The starting design was a 63-residue minibinder that laid two helices against 3-demethylubiquinone-9 3-methyltransferase from Coriobacteriia. All structures and outcomes described here came from structure prediction, and binding was never measured.

Target sequence: MRDNEHSQYQTVLPGDTGAPEYGELQHLVDGLFEDDPKRLVSKIDVLVRADIEGICGDLREVVDLLPGGRYTRRRLCDQMNSIITAHGWGYSYGTVY

Starting design: SKVTLDDIIEYIQRATYFVKKYIDKIKREAKSPSAARRGIRELGEIIPRLMRALARLIRQYLQ

The two are predicted to dock like this:
């Protein structure tokens, strides 16, 4: 199923501009904070969610590389984006907010 | 860096919480046999992933 307004009207993987897994980290982050936007999450929280969502490959590496500790949404996104940027993955997988 | 006993316990607690939420979702969606079957199939994929990840944490703890 694909639905976008313009050339991207369908539910489109980023295809020609990114990997099929583009956006999966954003979905993970959104889910972690869906019920409580101001909660703190641990690395374990992120790992469990990643396992449930079946995140693997390069994106699993981003989760595995998170330092231990507790994160606000902002700090989690900053840390993930740092790892993504260090690997040159921004184009392929996007960054998170 | 090093996996602790508290990490393993937390993993189990969080995984249990999400499986319970997923079961509740299946119950809400079990209006048709096909929706129920799909939900159970997805659970059949999720549980082995959680068990493998837990086993990995346990191995790291014991190393």
């Amino acid at each position: 199923m694909r639905d976008n307004e313009h050339s991207q009207y369908q539910t489109v993987l980023p295809g020609d501009t990114g990997a099929p897994e583009y956006g999966e980290l954003q979905h993970l982050v959104d889910g972690l904070f869906e019920d409580d936007p101001k909660r703190l999450v641990s690395k374990i929280d992120v790992l469990v969610r990643a396992d449930i969502e079946g995140i693997c490959g390069d994106l699993r590496e981003v989760v595995d590389l998170l330092p231990g500790g507790r994160y606000t949404r902002r700090r989690l996104c900053d840390q993930m984006n740092s790892i993504i940027t260090a690997h040159g993955w921004g184009y392929s997988y996007g960054t998170v907010y | 860096s090093k996996v602790t006993l508290d990490d393993i316990i937390e993993y189990i607690q969080r995984a249990t919480y999400f499986v319970k939420k997923y079961i509740d979702k299946i119950k809400r969606e079990a209006k048709s046999p096909s929706a129920a079957r799909r939900g159970i199939r997805e659970l059949g994929e999720i549980i082995p992933r959680l068990m493998r990840a837990l086993a990995r944490l346990i191995r790291q703890y014991l190393q």

The site centred on a target helix that exposed hydrophobic I44, V48 and I52 beside acidic D45 and D51. From binder helix 1, D7, E10 and Y11 rested against target I44, Y11 and R14 against V48, and F18 against I52. Binder E10 and Y11 hydrogen-bonded to target S42 and D51, respectively, while R14 and K21 formed salt bridges with target D45 and D35.

From binder helix 2, I46 and L50 met target I52, and R49 hydrogen-bonded to the backbone of target D51 and I52. Binder E10, R14 and R56 lay near like charges on the target: D45, R39 and R60, respectively. Each step mutated the best binder so far, called the parent.

## Step 1: positions 14 and 46

Mutating R to Q at position 14 and I to Q at position 46 sharply decreased predicted affinity. Binder Q14 still touched target V48 but lost the packing and salt bridge with D45. Binder Q46 stayed against target I52, placing a polar amide on a hydrophobic side chain. Either change could have been costly, and neither was kept.

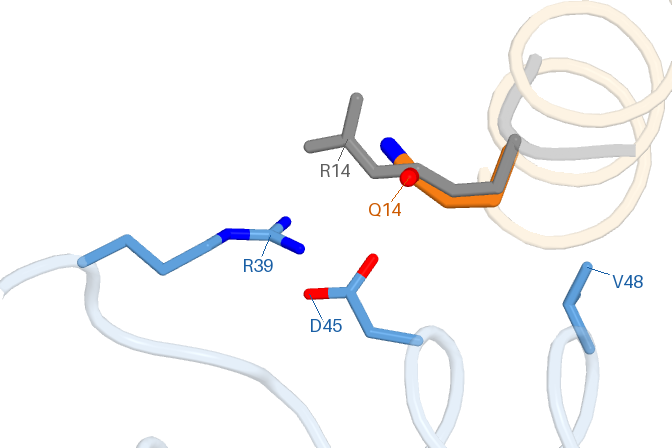
R to Q at position 14, with the old side chain in gray, the new one in orange and target R39, D45 and V48 in blue. Only one of the repeated predictions is pictured each time, with dashes for its possible hydrogen bonds; the description keeps to bonds found in a majority of the models.

## Step 2: positions 7 and 50

The combination of D to P at position 7 and L to F at position 50 gave a large predicted loss. In the parent, D7 touched target I44 and L50 touched target I52, but the variant could not be placed reliably. Proline may have disturbed helix 1, or phenylalanine may have crowded the interface. The parent was retained.

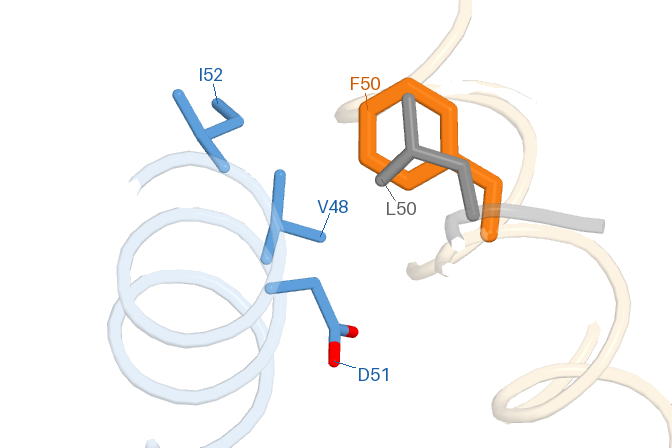
L to F at position 50, shown with target V48, D51 and I52.

## Step 3: position 49

With R to Q at position 49, the design was expected to be a much weaker binder and was dropped. Binder R49 had lain against target G54 and bonded to the backbone of D51 and I52, whereas the variant had no dependable binding geometry. Arginine probably suited this site because its long, positive side chain could reach carbonyl oxygens exposed at the end of the target helix.

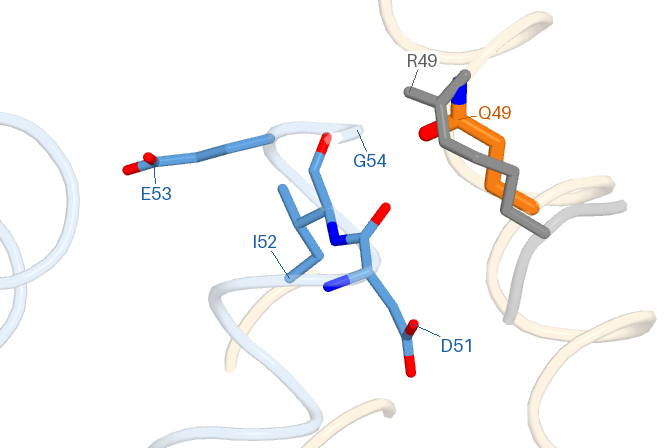
R to Q at position 49, shown with target D51, I52, E53 and G54.

## Step 4: position 14

Changing R to Y at position 14 was expected to hurt greatly. Tyrosine preserved the packing against target D45 and V48 but could not form the salt bridge to D45. A rigid, bulky ring apparently offered too little in exchange for that charge pair, and the parent kept R14.

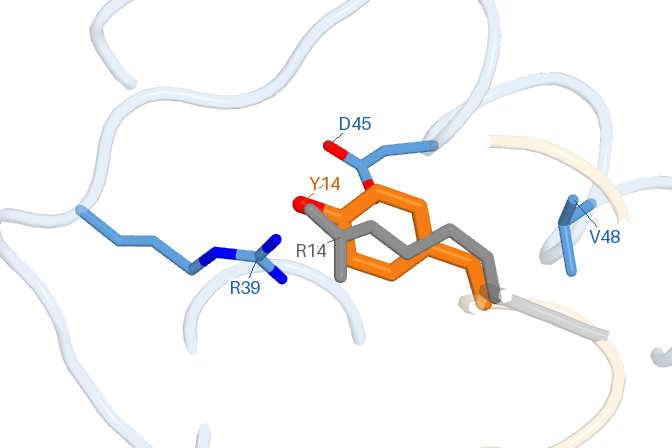
R to Y at position 14, alongside target R39, D45 and V48.

## Step 5: position 7

The mutation D to L at position 7 decreased predicted affinity and was rejected. Leucine touched target I44 as aspartate had, but binder Y11 lost its contact with I44. Binder E10 also lost its hydrogen bond to target S42 and no longer lay near D45. Although leucine is a natural partner for isoleucine, it seems to have unsettled its neighbours here.

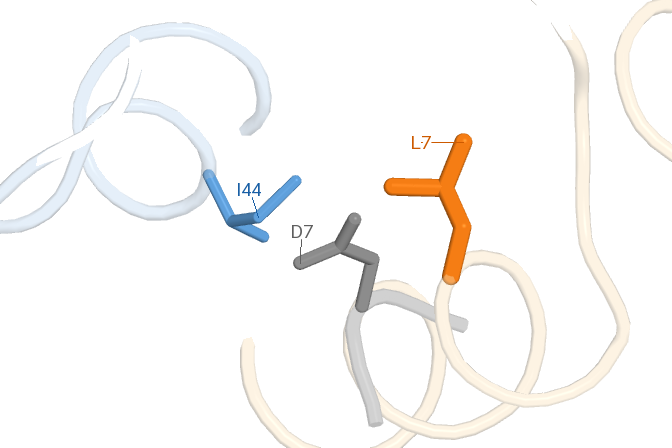
D to L at position 7, shown with target I44.

## Step 6: position 17

After Y to F at position 17, predicted affinity was essentially unchanged. Neither ring made a lasting contact with the target from this helix 1 position, so the hydroxyl appeared to contribute little to the interface. The starting design remained the parent.

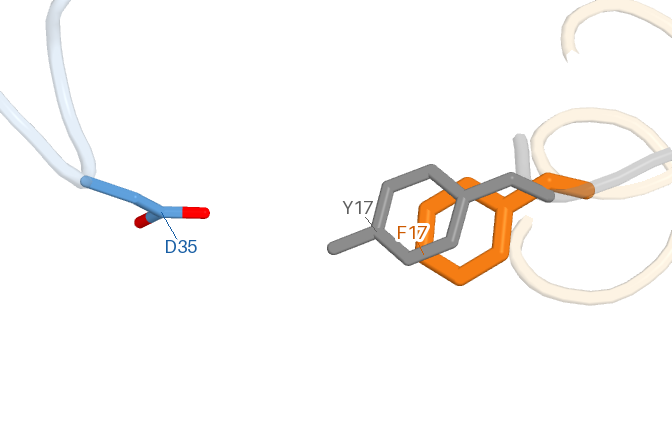
Y to F at position 17, with target D35 in view.

## Step 7: positions 35 and 45

Together, A to E at position 35 and E to I at position 45 produced a predicted gain. Both binder positions lay in helix 2, and neither engaged the target consistently before or after mutation. Elsewhere, binder R49 lost its hydrogen bond to the backbone of target D51. These contacts did not explain the gain, and neither mutation could be credited alone. Both were carried forward in the new parent.

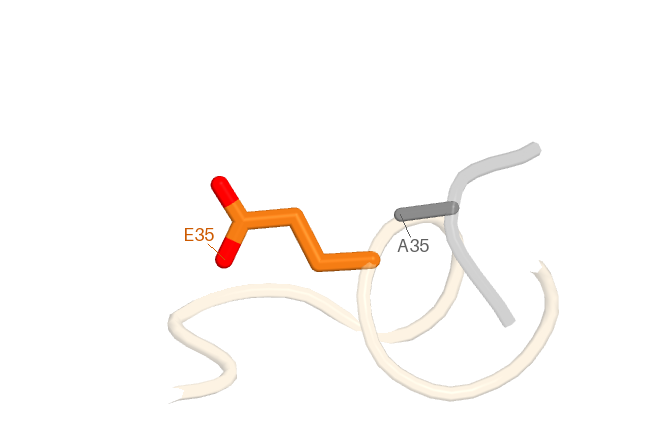
A to E at position 35, with no target residue near enough to be drawn.

## Step 8: positions 11 and 21

A variant with Y to H at position 11 and K to R at position 21 was expected to bind far more weakly. Binder Y11 had covered target I44 and V48 and bonded to D51, while binder K21 had paired with target D35. The variant's placement was uncertain. Because arginine preserved the charge, the smaller, more polar histidine was the likelier cause, although the two were not separated. Both were discarded.

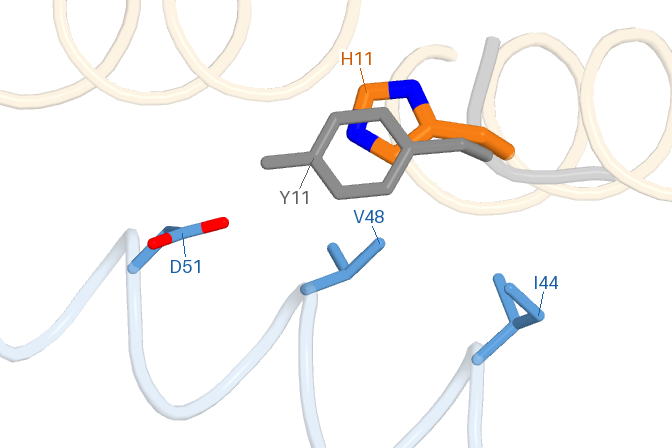
Y to H at position 11, shown with target I44, V48 and D51.

## Step 9: position 11

On its own, Y to F at position 11 caused a large predicted loss. The ring still sat on target I44 and V48, but the hydrogen bond to target D51 disappeared with the hydroxyl. Binder A53 also lost the contact it made with D51 in the parent. The hydroxyl therefore seemed to anchor the binder in a way that ring packing could not, and Y11 stayed.

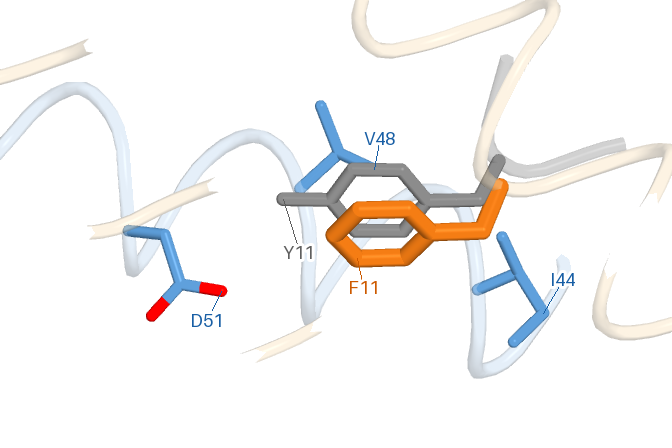
Y to F at position 11, alongside target I44, V48 and D51.

## Step 10: position 10

Mutating E to D at position 10 was expected to hurt. Glutamate had bonded to target S42 and rested on I44, whereas aspartate, shorter by one methylene group, only grazed I44. The loss of reach apparently outweighed any relief from no longer sitting near the like charge of target D45. The parent kept E10.

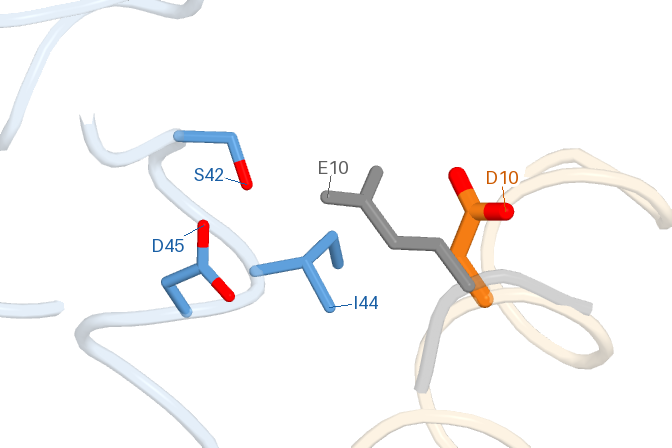
E to D at position 10, shown with target S42, I44 and D45.

## Step 11: position 53

With A to G at position 53, predicted affinity increased. Alanine had packed against target D51, which glycine only brushed, and binder R14 stopped packing against target D45 while keeping the salt bridge. Glycine usually destabilizes a helix, and the reduced contacts offered no direct explanation. Removing the methyl group may have let helix 2 settle more comfortably beside target D51. This variant became the parent.

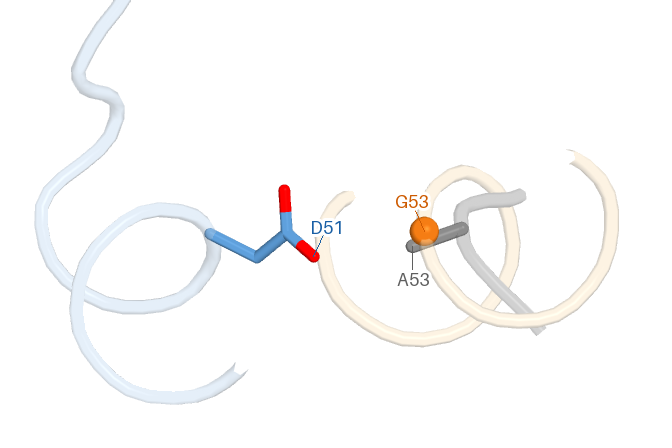
A to G at position 53, shown with target D51.

## Step 12: position 61

Changing Y to F at position 61 made no appreciable difference to predicted affinity. This residue lay near the binder's C-terminus in helix 2 and had no persistent target contact with or without its hydroxyl. The mutation was not carried forward.

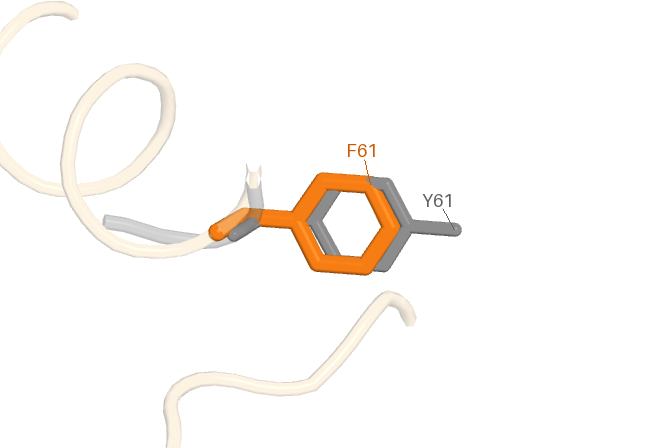
Y to F at position 61, with no target residue close enough to show.

## Step 13: positions 50 and 53

Pairing L to Y at position 50 with G to N at position 53 decreased predicted affinity steeply. Binder L50 had leaned on target I52, with G53 just skimming target D51, but no trustworthy arrangement emerged for the variant. Both mutations added bulk and polar groups on adjacent turns of helix 2, which may have prevented a close approach. The parent was unchanged.

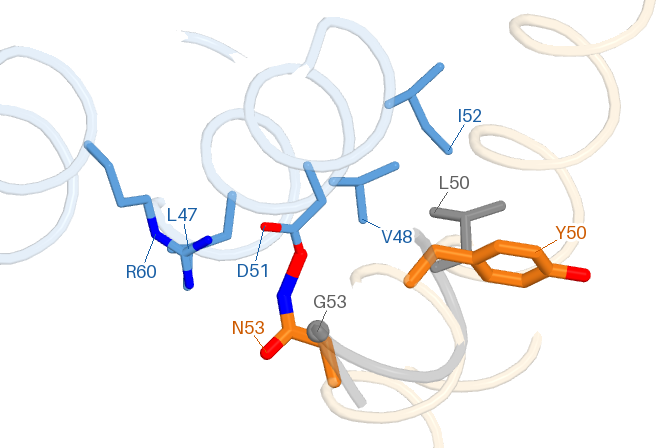
L to Y at position 50 and G to N at position 53, with target L47, V48, D51, I52 and R60.

## Step 14: position 50

The mutation L to P at position 50 was expected to hurt severely. Proline still touched target I52, but binder I46 lost that contact, and the packing of binder R49 shifted from target D51 and G54 to I52. Binder R14 regained packing against target D45. Proline lacks the backbone hydrogen that a helix needs, so a distorted helix 2 was a plausible cause. L50 was retained.

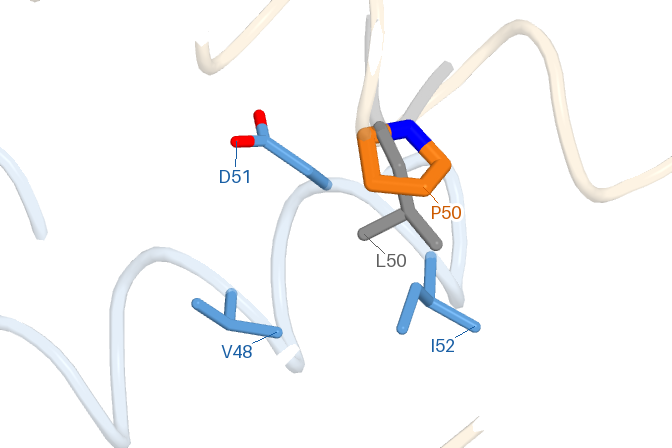
L to P at position 50, alongside target V48, D51 and I52.

## Step 15: position 55

Mutating A to T at position 55 brought neither a predicted gain nor a loss. Neither residue held a contact with the target, and helix 2 appeared to tolerate the branched side chain at this position. The parent stayed as it was.

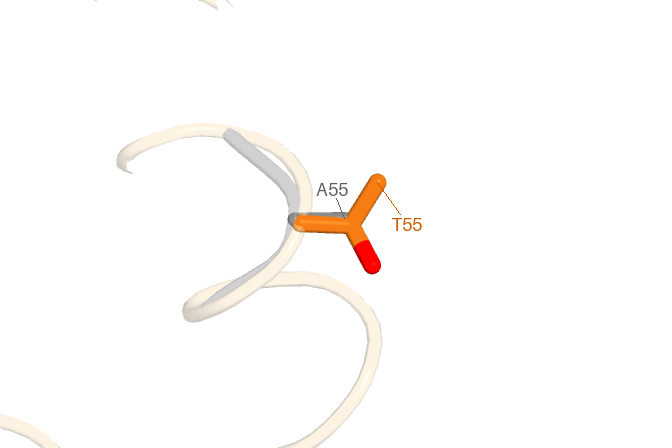
A to T at position 55, with no target residue within drawing range.

## Step 16: position 6

A design carrying D to S at position 6 was expected to bind about as well as the parent. Unlike neighbouring binder D7, this residue made no regular contact with the target in either form, so its charge seemed unimportant. The mutation was not adopted.

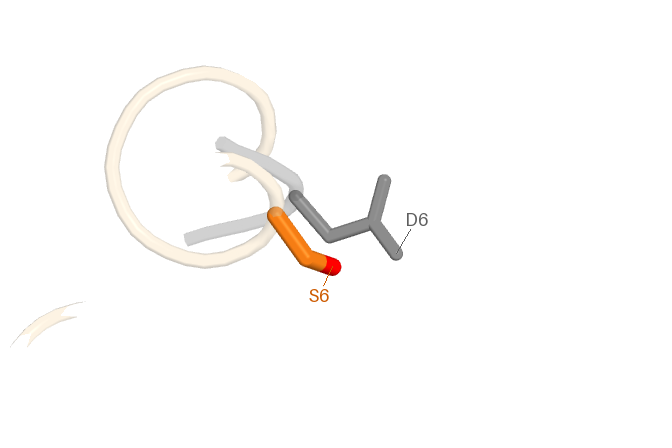
D to S at position 6, with no target residue near enough to appear.

## Step 17: positions 49 and 50

Combining R to H at position 49 with L to Y at position 50 led to a large predicted loss. In the parent, R49 touched target D51 and G54 and bonded to the backbone of I52, whose side chain met binder L50. The variant could not be positioned with confidence. Histidine may have lacked the reach of arginine, and tyrosine may have been too large, but their effects were not separable. Neither was kept.

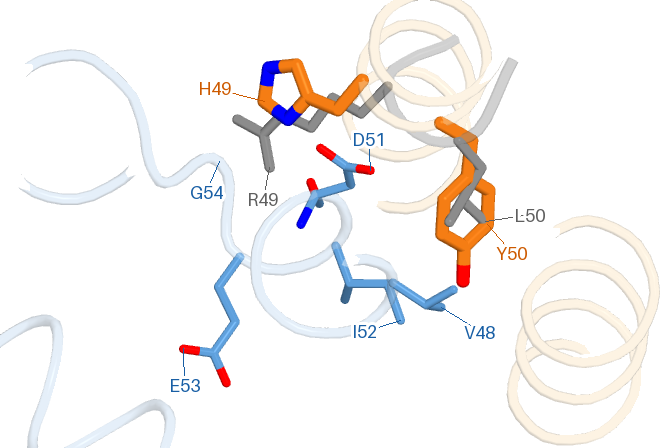
R to H at position 49 and L to Y at position 50, with target V48, D51, I52, E53 and G54.

## Step 18: positions 10 and 14

Mutating E to M at position 10 and R to L at position 14 left predicted affinity about level. The hydrogen bond to target S42 and the salt bridge to D45 were lost, but so were the like-charge approaches to target D45 and R39. Binder M10 still reached target I44, and L14 lay against target I44, D45 and V48. Hydrophobic packing and reduced repulsion plausibly compensated for the missing polar bonds. The pair did not replace the parent.

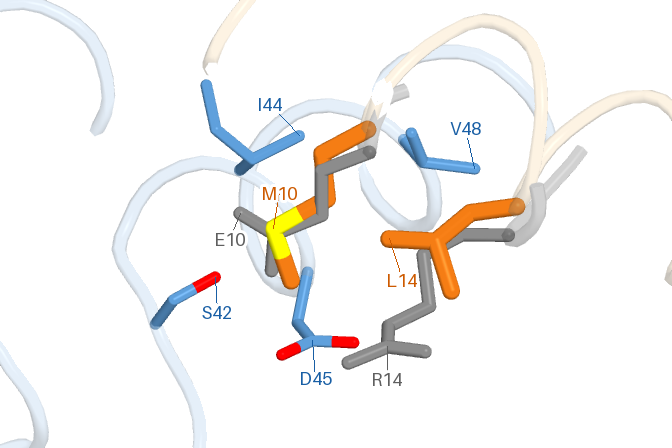
E to M at position 10 and R to L at position 14, with target S42, I44, D45 and V48.

## The resulting design

The best design overall was the variant from step 11, which was expected to be a much stronger binder than the start. It carried A to E at position 35, E to I at position 45 and A to G at position 53. Its interface was confidently predicted and also included binder L57 against target I44.

Final design: SKVTLDDIIEYIQRATYFVKKYIDKIKREAKSPSEARRGIRELGIIIPRLMRGLARLIRQYLQ

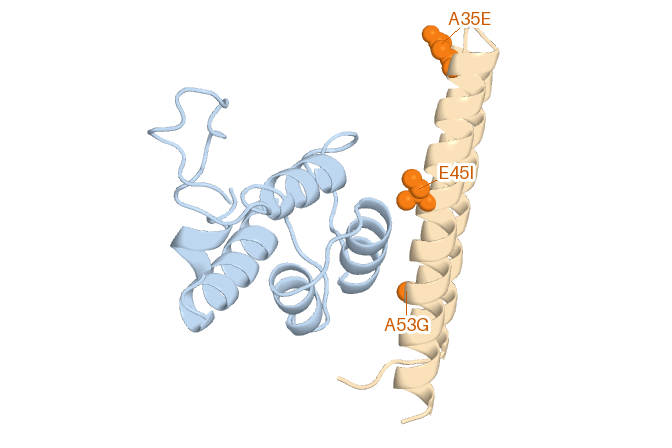
The whole final complex, with the target in pale blue, the binder in pale orange and side chains that differ from the start as orange spheres.

## What the predictions favored

The predictions favored a binder that covered target I44, V48 and I52 and made polar bonds around them. The clearest preferences were for tyrosine at binder position 11, with its hydroxyl reaching target D51, and arginine at 49, bonding to the end of the target helix. Hydrophobic binder F18, I46 and L50 surrounded target I52, and K21 paired with target D35, although of these only L50 was mutated alone.

Binder positions 10 and 14 accepted either glutamate with arginine or methionine with leucine, so the salt bridge was replaceable in that combination. Aspartate was preferred to leucine at 7, and glycine to alanine at 53. Binder E35 and I45 were favored as a pair for unexplained reasons, while the mutations tried at 6, 17, 55 and 61 mattered little.

The predictions argued against shortening binder residue 10, removing the hydroxyl at 11, or placing tyrosine at 14, glutamine at 49 or proline at 50. Aromatic residues at 50 also appeared best avoided, though they were only tested alongside other mutations.